An antibody Fv against a DUF1687-domain-containing protein from Sordariaceae

Target sequence: MFKFLQPKVLDTITLFHKASNPASIRIATLLKQAAGSGAAVSDNAPAKKSDFELNITEEAPTTEQLRTMLDYVGKTGISSIISNAQNETEALKKFKENGDNLNRPIVVDWNNGKVFTGDNESAILKLLEDLPKKN

Starting Fv: VH: EVQLVQSGAEVKKPGESLKISCKGSGYTFTNYFIGWVRQMPGKGLEWMGMIAPSVSETYYSEKFKVQVTISADKSISTAYLQWSSLKASDTAMYYCARSDYIGPGGADYWGQGTLVTVSS VL: DIVMTQTPLSLSVTPGQPASISCRSSQSVVSINGINYLHWYLQKPGQSPQLLIYEASNRASGVPDRFSGSGSGTDFTLKISRVEAEDVGVYYCMQTLELPETFGQGTKVEIK

This is the structural model for those sequences.
Amino acid sequence: MFKFLQPKVLDTITLFHKASNPASIRIATLLKQAAGSGAAVSDNAPAKKSDFELNITEEAPTTEQLRTMLDYVGKTGISSIISNAQNETEALKKFKENGDNLNRPIVVDWNNGKVFTGDNESAILKLLEDLPKKN
Amino acid sequence: EVQLVQSGAEVKKPGESLKISCKGSGYTFTNYFIGWVRQMPGKGLEWMGMIAPSVSETYYSEKFKVQVTISADKSISTAYLQWSSLKASDTAMYYCARSDYIGPGGADYWGQGTLVTVSS
Amino acid sequence: DIVMTQTPLSLSVTPGQPASISCRSSQSVVSINGINYLHWYLQKPGQSPQLLIYEASNRASGVPDRFSGSGSGTDFTLKISRVEAEDVGVYYCMQTLELPETFGQGTKVEIK
């Protein structure tokens, strides 16, 4: 990853969301609350809690995104992303066969190489505490 | 101490509107969902829906989606359940309950209930 | 929708005797992390429901140890080792894995 000295590049957090899943809804709510007003100021300048870009999507990851996520979790974490997959090759094959074979919710911190799966709200709170703050 | 205090019992006629309330205290209101549960006379519990007040997002059971409106005013730590036109079949006890964004799931604290009676 | 089915629907128990209530879901209510999103509530006569057991087997704060929950996936059991007069009411299981969240029909427990 290449950072520019002049412009600030925000960290990016992606939630691969399942809207029918209360745990995914809880995680989405925590992330949206932490993002605050989204840096834009409309009426007043509300204080921001964390300064990051949030992407919440029900779309499937791209093959490149999935490969990156699998690399982040390592061999022991692959089955938490794609059930019954013991290695990256199996995971990619199962995903190509059925894109719904993704164990949502999944939170990805692209900048720090972290992936959190399932009902992992305590880890998400710790992640949010470690993000850059405004003020 | 955590409390959910609901508005008082209501006696209404068919076709009237109604808005009942659930006020939370003793905790950070915006860190919890508020769910609504119906109990018809002599019947079991039915989940109607919930709201995340911090982001003003609502989630409905399909059965209730067009029947009621769930809302909240986070400035006064209050959630609402509202009908635009009551029917006799809306006669029931209505509970609010909070659910943690973090933790075991399920509703840990419940309001005392609001009895709504709809009769001519 | 996940249908929750309780058996029995009514239970008459001699004080001091055990009671057992079954709850079955139409599909698995376990997350990939192994968490059973299945909870038990007691509604005593004239009262709001109260949480007894969360995540299948954990007692809520202040709940006596005569209450225990077990099971995984689709088949869950609530046991009361010795029923007392204060245990009278209607017991509900509830799943929170998928929206809409759903309750079982309830099991009314009475003292003989």
């Amino acid at each position: 990853m290449f950072k520019f000295l002049q412009p600030k590049v925000l960290d990016t957090i992606t939630l691969f969301h399942k809207a029918s899943n209360p745990a995914s809804i809880r995680i989405a709510t925590l992330l949206k609350q932490a993002a605050g007003s989204g840096a834009a100021v409309s009426d007043n300048a509300p204080a921001k809690k964390s300064d990051f870009e949030l992407n919440i999507t029900e779309e499937a990851p791209t093959t490149e995104q999935l490969r990156t996520m699998l690399d982040y979790v390592g061999k022991t974490g692959i089955s938490s992303i794609i059930s019954n997959a013991q290695n990256e090759t199996e995971a990619l094959k199962k995903f190509k066969e059925n894109g719904d074979n993704l164990n949502r919710p999944i939170v990805v911190d692209w900048n720090n190489g972290k992936v959190f799966t399932g009902d992992n709200e305590s880890a998400i709170l710790k992640l949010l505490e470690d993000l850059p703050k405004k003020n | 101490e955590v409390q959910l205090v609901q508005s008082g019992a209501e006696v209404k006629k068919p076709g009237e509107s109604l808005k009942i309330s659930c006020k939370g205290s003793g905790y950070t209101f915006t860190n919890y969902f508020i769910g609504w549960v119906r109990q018809m006379p002599g019947k079991g519990l039915e989940w109607m829906g919930m709201i995340a007040p911090s982001v003003s997002e609502t989630y409905y059971s399909e059965k209730f989606k067009v029947q009621v409106t769930i809302s909240a005013d986070k400035s006064i730590s209050t959630a609402y359940l509202q009908w635009s036109s009551l029917k006799a079949s809306d006669t029931a006890m209505y509970y609010c309950a909070r659910s943690d964004y973090i933790g075991p799931g399920g509703a840990d604290y419940w309001g005392q209930g609001t009895l709504v009676t709809v009769s001519s | 929708d996940i249908v929750m089915t309780q058996t029995p629907l009514s239970l008459s128990v001699t004080p001091g005797q055990p009671a057992s209530i079954s709850c079955r879901s139409s599909q698995s209510v376990v997350s990939i992390n192994g968490i059973n999103y299945l909870h038990w509530y007691l509604q005593k006569p004239g009262q709001s429901p109260q949480l007894l057991i969360y995540e299948a087997s954990n007692r809520a704060s202040g709940v006596p140890d005569r209450f225990s929950g077990s099971g995984s996936g689709t088949d869950f059991t609530l046991k009361i080792s010795r029923v007392e007069a204060e245990d009278v009411g209607v017991y509900y299981c509830m799943q929170t894995l998928e929206l809409p969240e759903t309750f079982g029909q309830g099991t009314k427990v009475e003292i003989k």

The site on this DUF1687 protein centres on a helix bearing P22, I25, R26, T29, L30, K32 and Q33, together with the preceding loop and a second loop around D119. Antibody residues are marked heavy or light and numbered sequentially along each chain. Every structure and effect on binding here is computed, not measured. Each round mutates the parent, the best design so far.

1. The first mutation is N to Q at heavy position 31, where asparagine hydrogen-bonds to target Q33. The predicted binding call is no change, and the parent stays. Glutamine reaches target V41, S42 and D43 instead, exchanging contacts without evident profit.

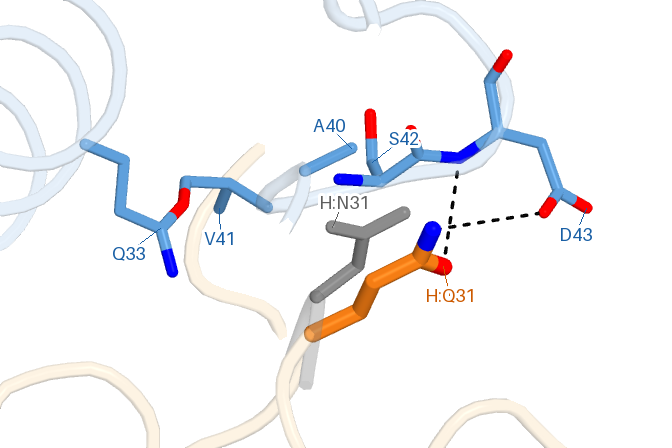
N to Q at heavy 31 near target Q33 and V41 to D43, with the old side chain gray, the new orange and target residues blue. Only one of the repeated predictions is pictured each time, with dashes for its possible hydrogen bonds; the description keeps to bonds found in a majority of the models.

2. This round pairs P to S at heavy position 104 with Y to K at light position 37. The proline has no stable target contact, while the tyrosine hydrogen-bonds to target R26 and D119. Modelled binding stays put, as does the parent. Serine also makes no lasting contact. Lysine forms a salt bridge with D119 but lies near the positive R26, so attraction and repulsion may cancel.

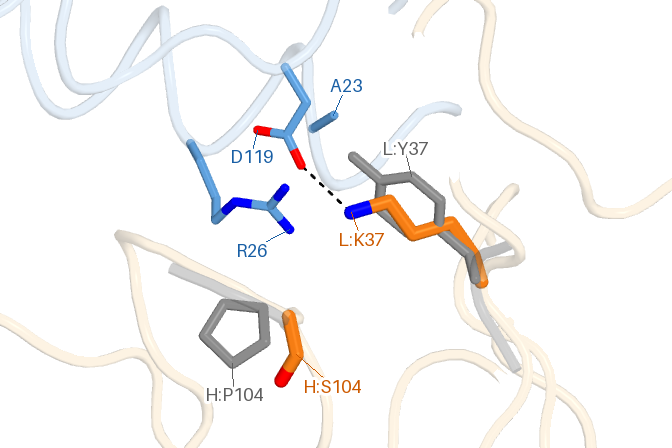
Y to K at light 37 and P to S at heavy 104, with target R26 and D119.

3. T to L at heavy position 30 replaces a residue that grazes target Q33. The variant shows no predicted gain or loss and is set aside. Leucine only brushes target Q33 and A39 to V41, probably burying too little surface to matter.

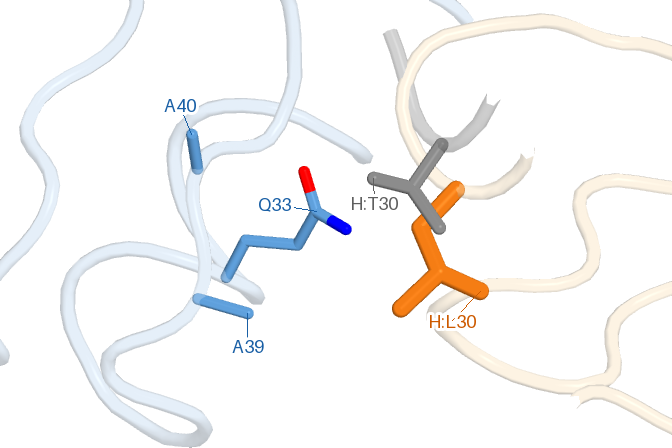
T to L at heavy 30, with target Q33, A39 and A40.

4. N to T at heavy position 31 again replaces the asparagine bonded to target Q33. Computed affinity is unchanged, and the parent stands. Threonine rests against target S42, suggesting that the original hydrogen bond is dispensable.

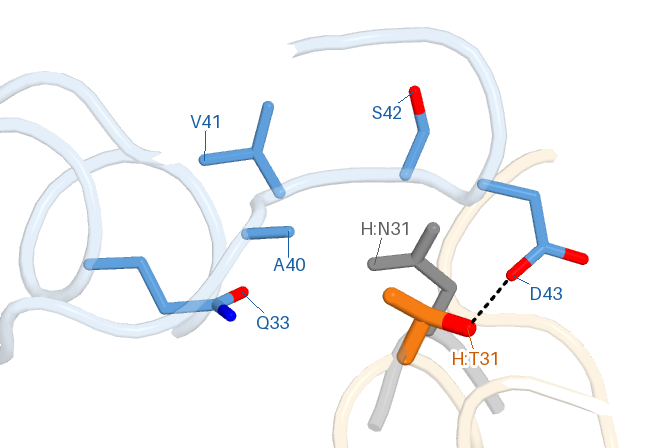
N to T at heavy 31, with target Q33 and S42.

5. L to F at light position 97 alters a residue in slight contact with target S20, N21 and P22. The modelled association seems to improve, and this variant becomes the parent. The phenylalanine backbone hydrogen-bonds to N21, so the ring may help by settling its own loop. The gain comes although light E98 loses its salt bridge to target K18 and heavy I102 leaves target E121.

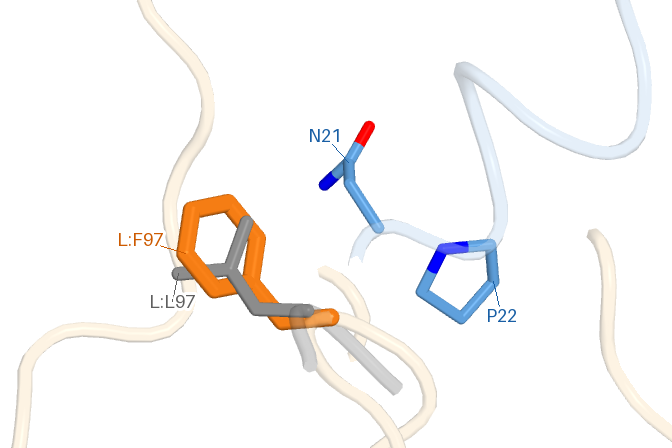
L to F at light 97, with target N21 and P22.

6. Y to L at light position 37 replaces the tyrosine linking target R26 and D119. The predicted call is a loss, so tyrosine stays. Leucine scarcely reaches D119, and the hydrogen bond from light N33 moves to that residue's backbone. Leucine's shape may fit poorly here, though the contacts alone do not settle the cause.

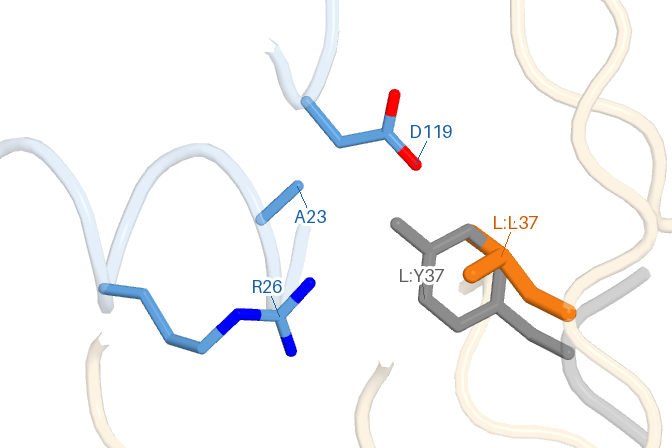
Y to L at light 37, with target R26 and D119.

7. F to R at heavy position 33 exchanges a ring lying against target I25 and R26. Predicted binding goes down sharply, and the parent is retained. The variant cannot be placed reliably on the target. A plausible reason is that arginine sacrifices aromatic packing while bringing positive charge beside R26.

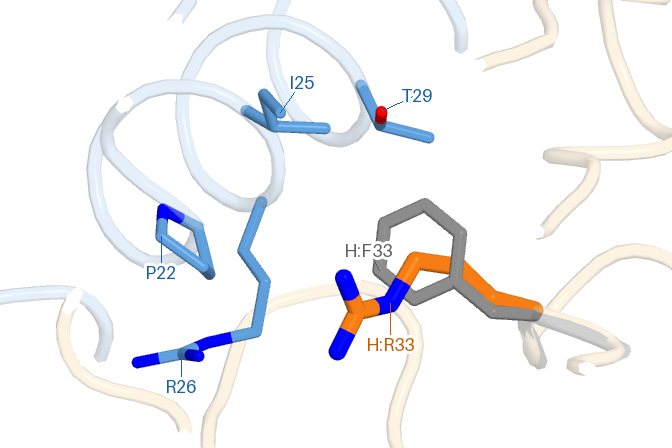
F to R at heavy 33, overlaid on the parent's pose, with target I25 and R26.

8. L to G at light position 99 removes a side chain nestled against target S20, P22 and I25. The variant is expected to bind worse and is dropped. A backbone-to-backbone hydrogen bond with S20 survives, but the packing disappears, which points to the value of leucine's nonpolar bulk.

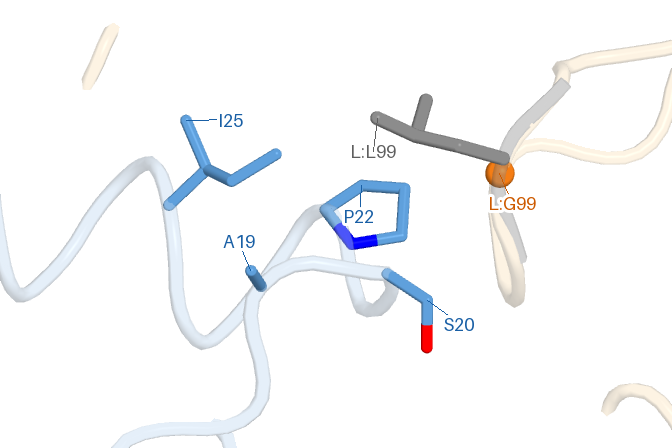
L to G at light 99, with target S20, P22 and I25.

9. E to V at light position 101 changes a residue that skims target P22. Computed affinity is reduced, and glutamate stays. Valine makes no persistent contact, and the heavy chain's contacts shift, with packing lost at target T29 and L125 but gained at R26 and V41. The effect may be indirect.

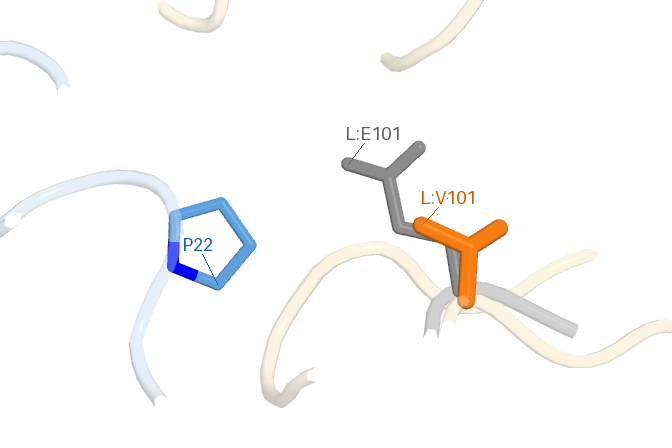
E to V at light 101, with target P22.

10. Y to H at heavy position 101 accompanies E to Q at light position 101. The tyrosine covers target T29, L30 and Q33, and the glutamate skims target P22. The modelled association seems to hold, and neither mutation is adopted. Histidine gives up that packing but bonds through its backbone to target R26, glutamine still brushes P22, and heavy I102 regains target E121. These changes may offset one another.

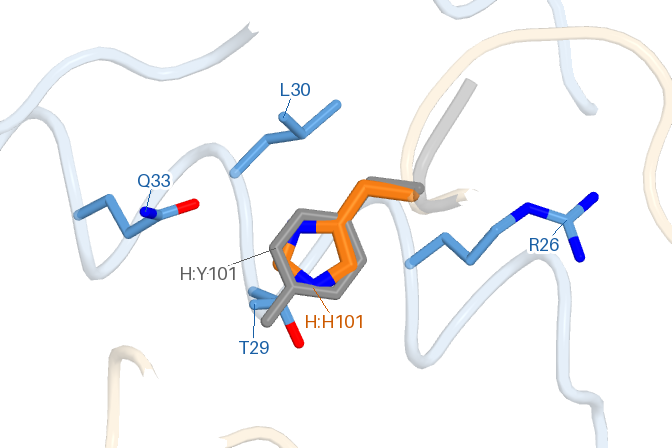
Y to H at heavy 101, with target R26, T29, L30 and Q33.

11. Y to I at light position 37 again removes the tyrosine bonded to target R26 and D119. The predicted call is no change, and the parent stays. Isoleucine hardly meets D119, and light S31 and I35 lose their contacts with it. Tyrosine's bonds thus appear replaceable, and the contacts do not explain why isoleucine fares better than leucine.

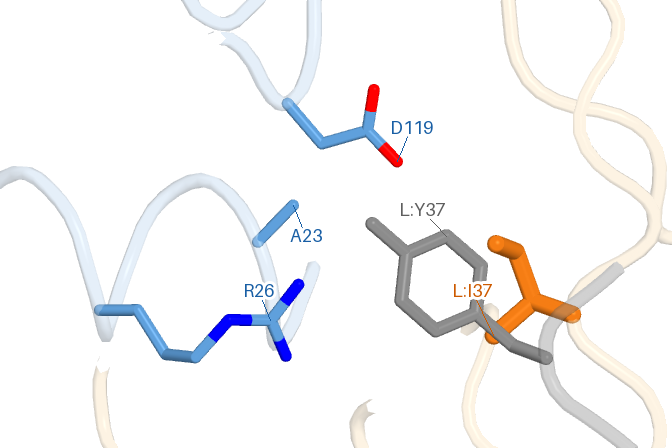
Y to I at light 37, with target R26 and D119.

12. Y to I at heavy position 59 replaces a ring resting on target I25. Modelled binding goes down, so tyrosine is kept. Isoleucine also lies against I25, leaving no obvious explanation, although a flat ring may cover it better.

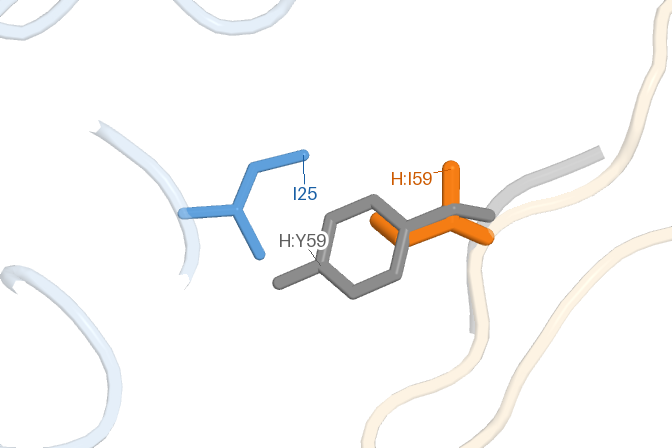
Y to I at heavy 59, with target I25.

13. L to T at light position 99 revisits the leucine against target S20, P22 and I25. This variant is predicted to bind worse and is discarded. Threonine keeps the S20 and P22 contacts and adds a hydrogen bond to the S20 backbone, but falls short of I25. As with glycine, lost hydrophobic contact is the likely cost.

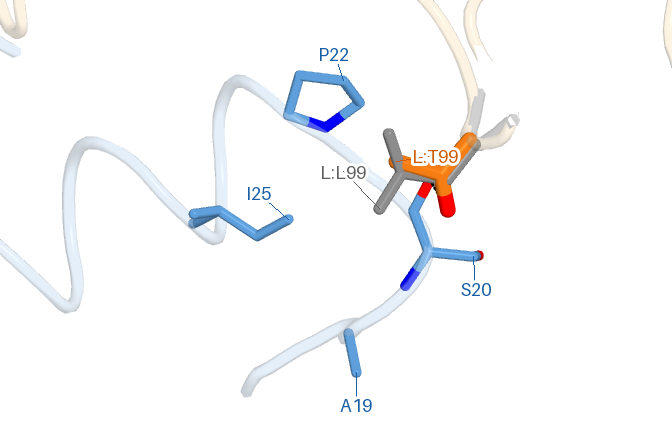
L to T at light 99, with target S20, P22 and I25.

14. Y to L at heavy position 27 comes with M to Y at heavy position 50. The old tyrosine has no lasting target contact, while the methionine lies against target I25. Computed affinity is improved, and both mutations enter the parent. Heavy L27 makes no stable contact, heavy Y50 only grazes target P22 and I25, and heavy N31 loses its bond to target Q33. These contacts do not explain the gain, and neither mutation can be credited alone.

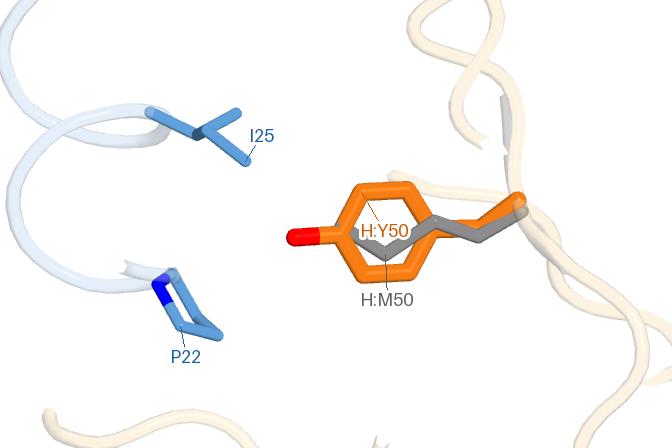
M to Y at heavy 50, with target P22 and I25.

15. Y to I at heavy position 101 replaces a residue that now rests on target T29 and Q33 and bonds through its backbone to target R26. The modelled association seems to improve, and the mutation is kept. Isoleucine retains the R26 bond and T29 packing while releasing Q33. A compact hydrophobic side chain may sit against the helix more easily than tyrosine or histidine.

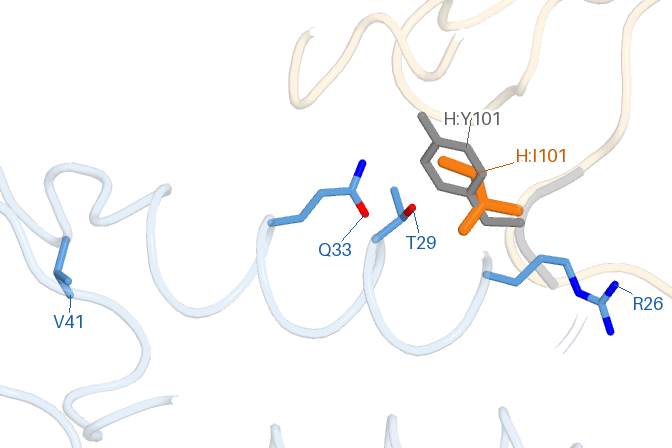
Y to I at heavy 101, with target R26, T29 and Q33.

The best design combines L to F at light position 97 with Y to L, M to Y and Y to I at heavy positions 27, 50 and 101. It is predicted to bind far better than the starting Fv, through a confidently modelled interface.

Final Fv: VH: EVQLVQSGAEVKKPGESLKISCKGSGLTFTNYFIGWVRQMPGKGLEWMGYIAPSVSETYYSEKFKVQVTISADKSISTAYLQWSSLKASDTAMYYCARSDIIGPGGADYWGQGTLVTVSS VL: DIVMTQTPLSLSVTPGQPASISCRSSQSVVSINGINYLHWYLQKPGQSPQLLIYEASNRASGVPDRFSGSGSGTDFTLKISRVEAEDVGVYYCMQTFELPETFGQGTKVEIK

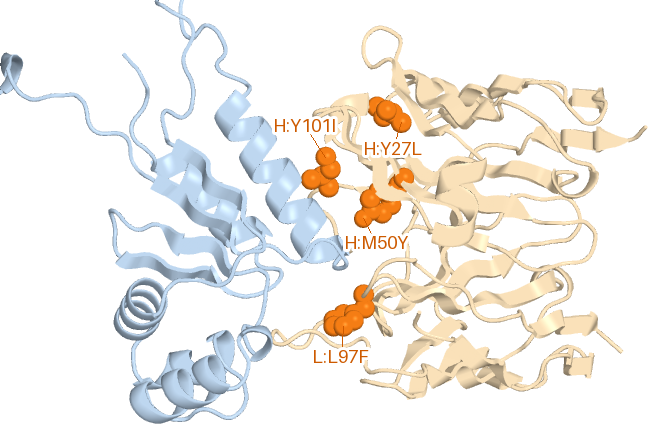
The final complex, with the target pale blue, the antibody pale orange and the mutated side chains as orange spheres.

The predictions favor nonpolar cover around target I25, supplied by aromatic rings at heavy 33 and 59 and leucine at light 99. They also favor phenylalanine at light 97 beside target N21, isoleucine at heavy 101 against target T29, and heavy L27 and Y50 taken together. Polar contacts flank this core: heavy E57 pairs with target K32, an interaction left untested, and light Y37 links target R26 and D119, though isoleucine is tolerated there. Heavy 30 and 31 appear indifferent to the changes tried. The choices to avoid, on these predictions, are small side chains at light 99, leucine at light 37, valine at light 101, isoleucine at heavy 59 and, above all, arginine at heavy 33.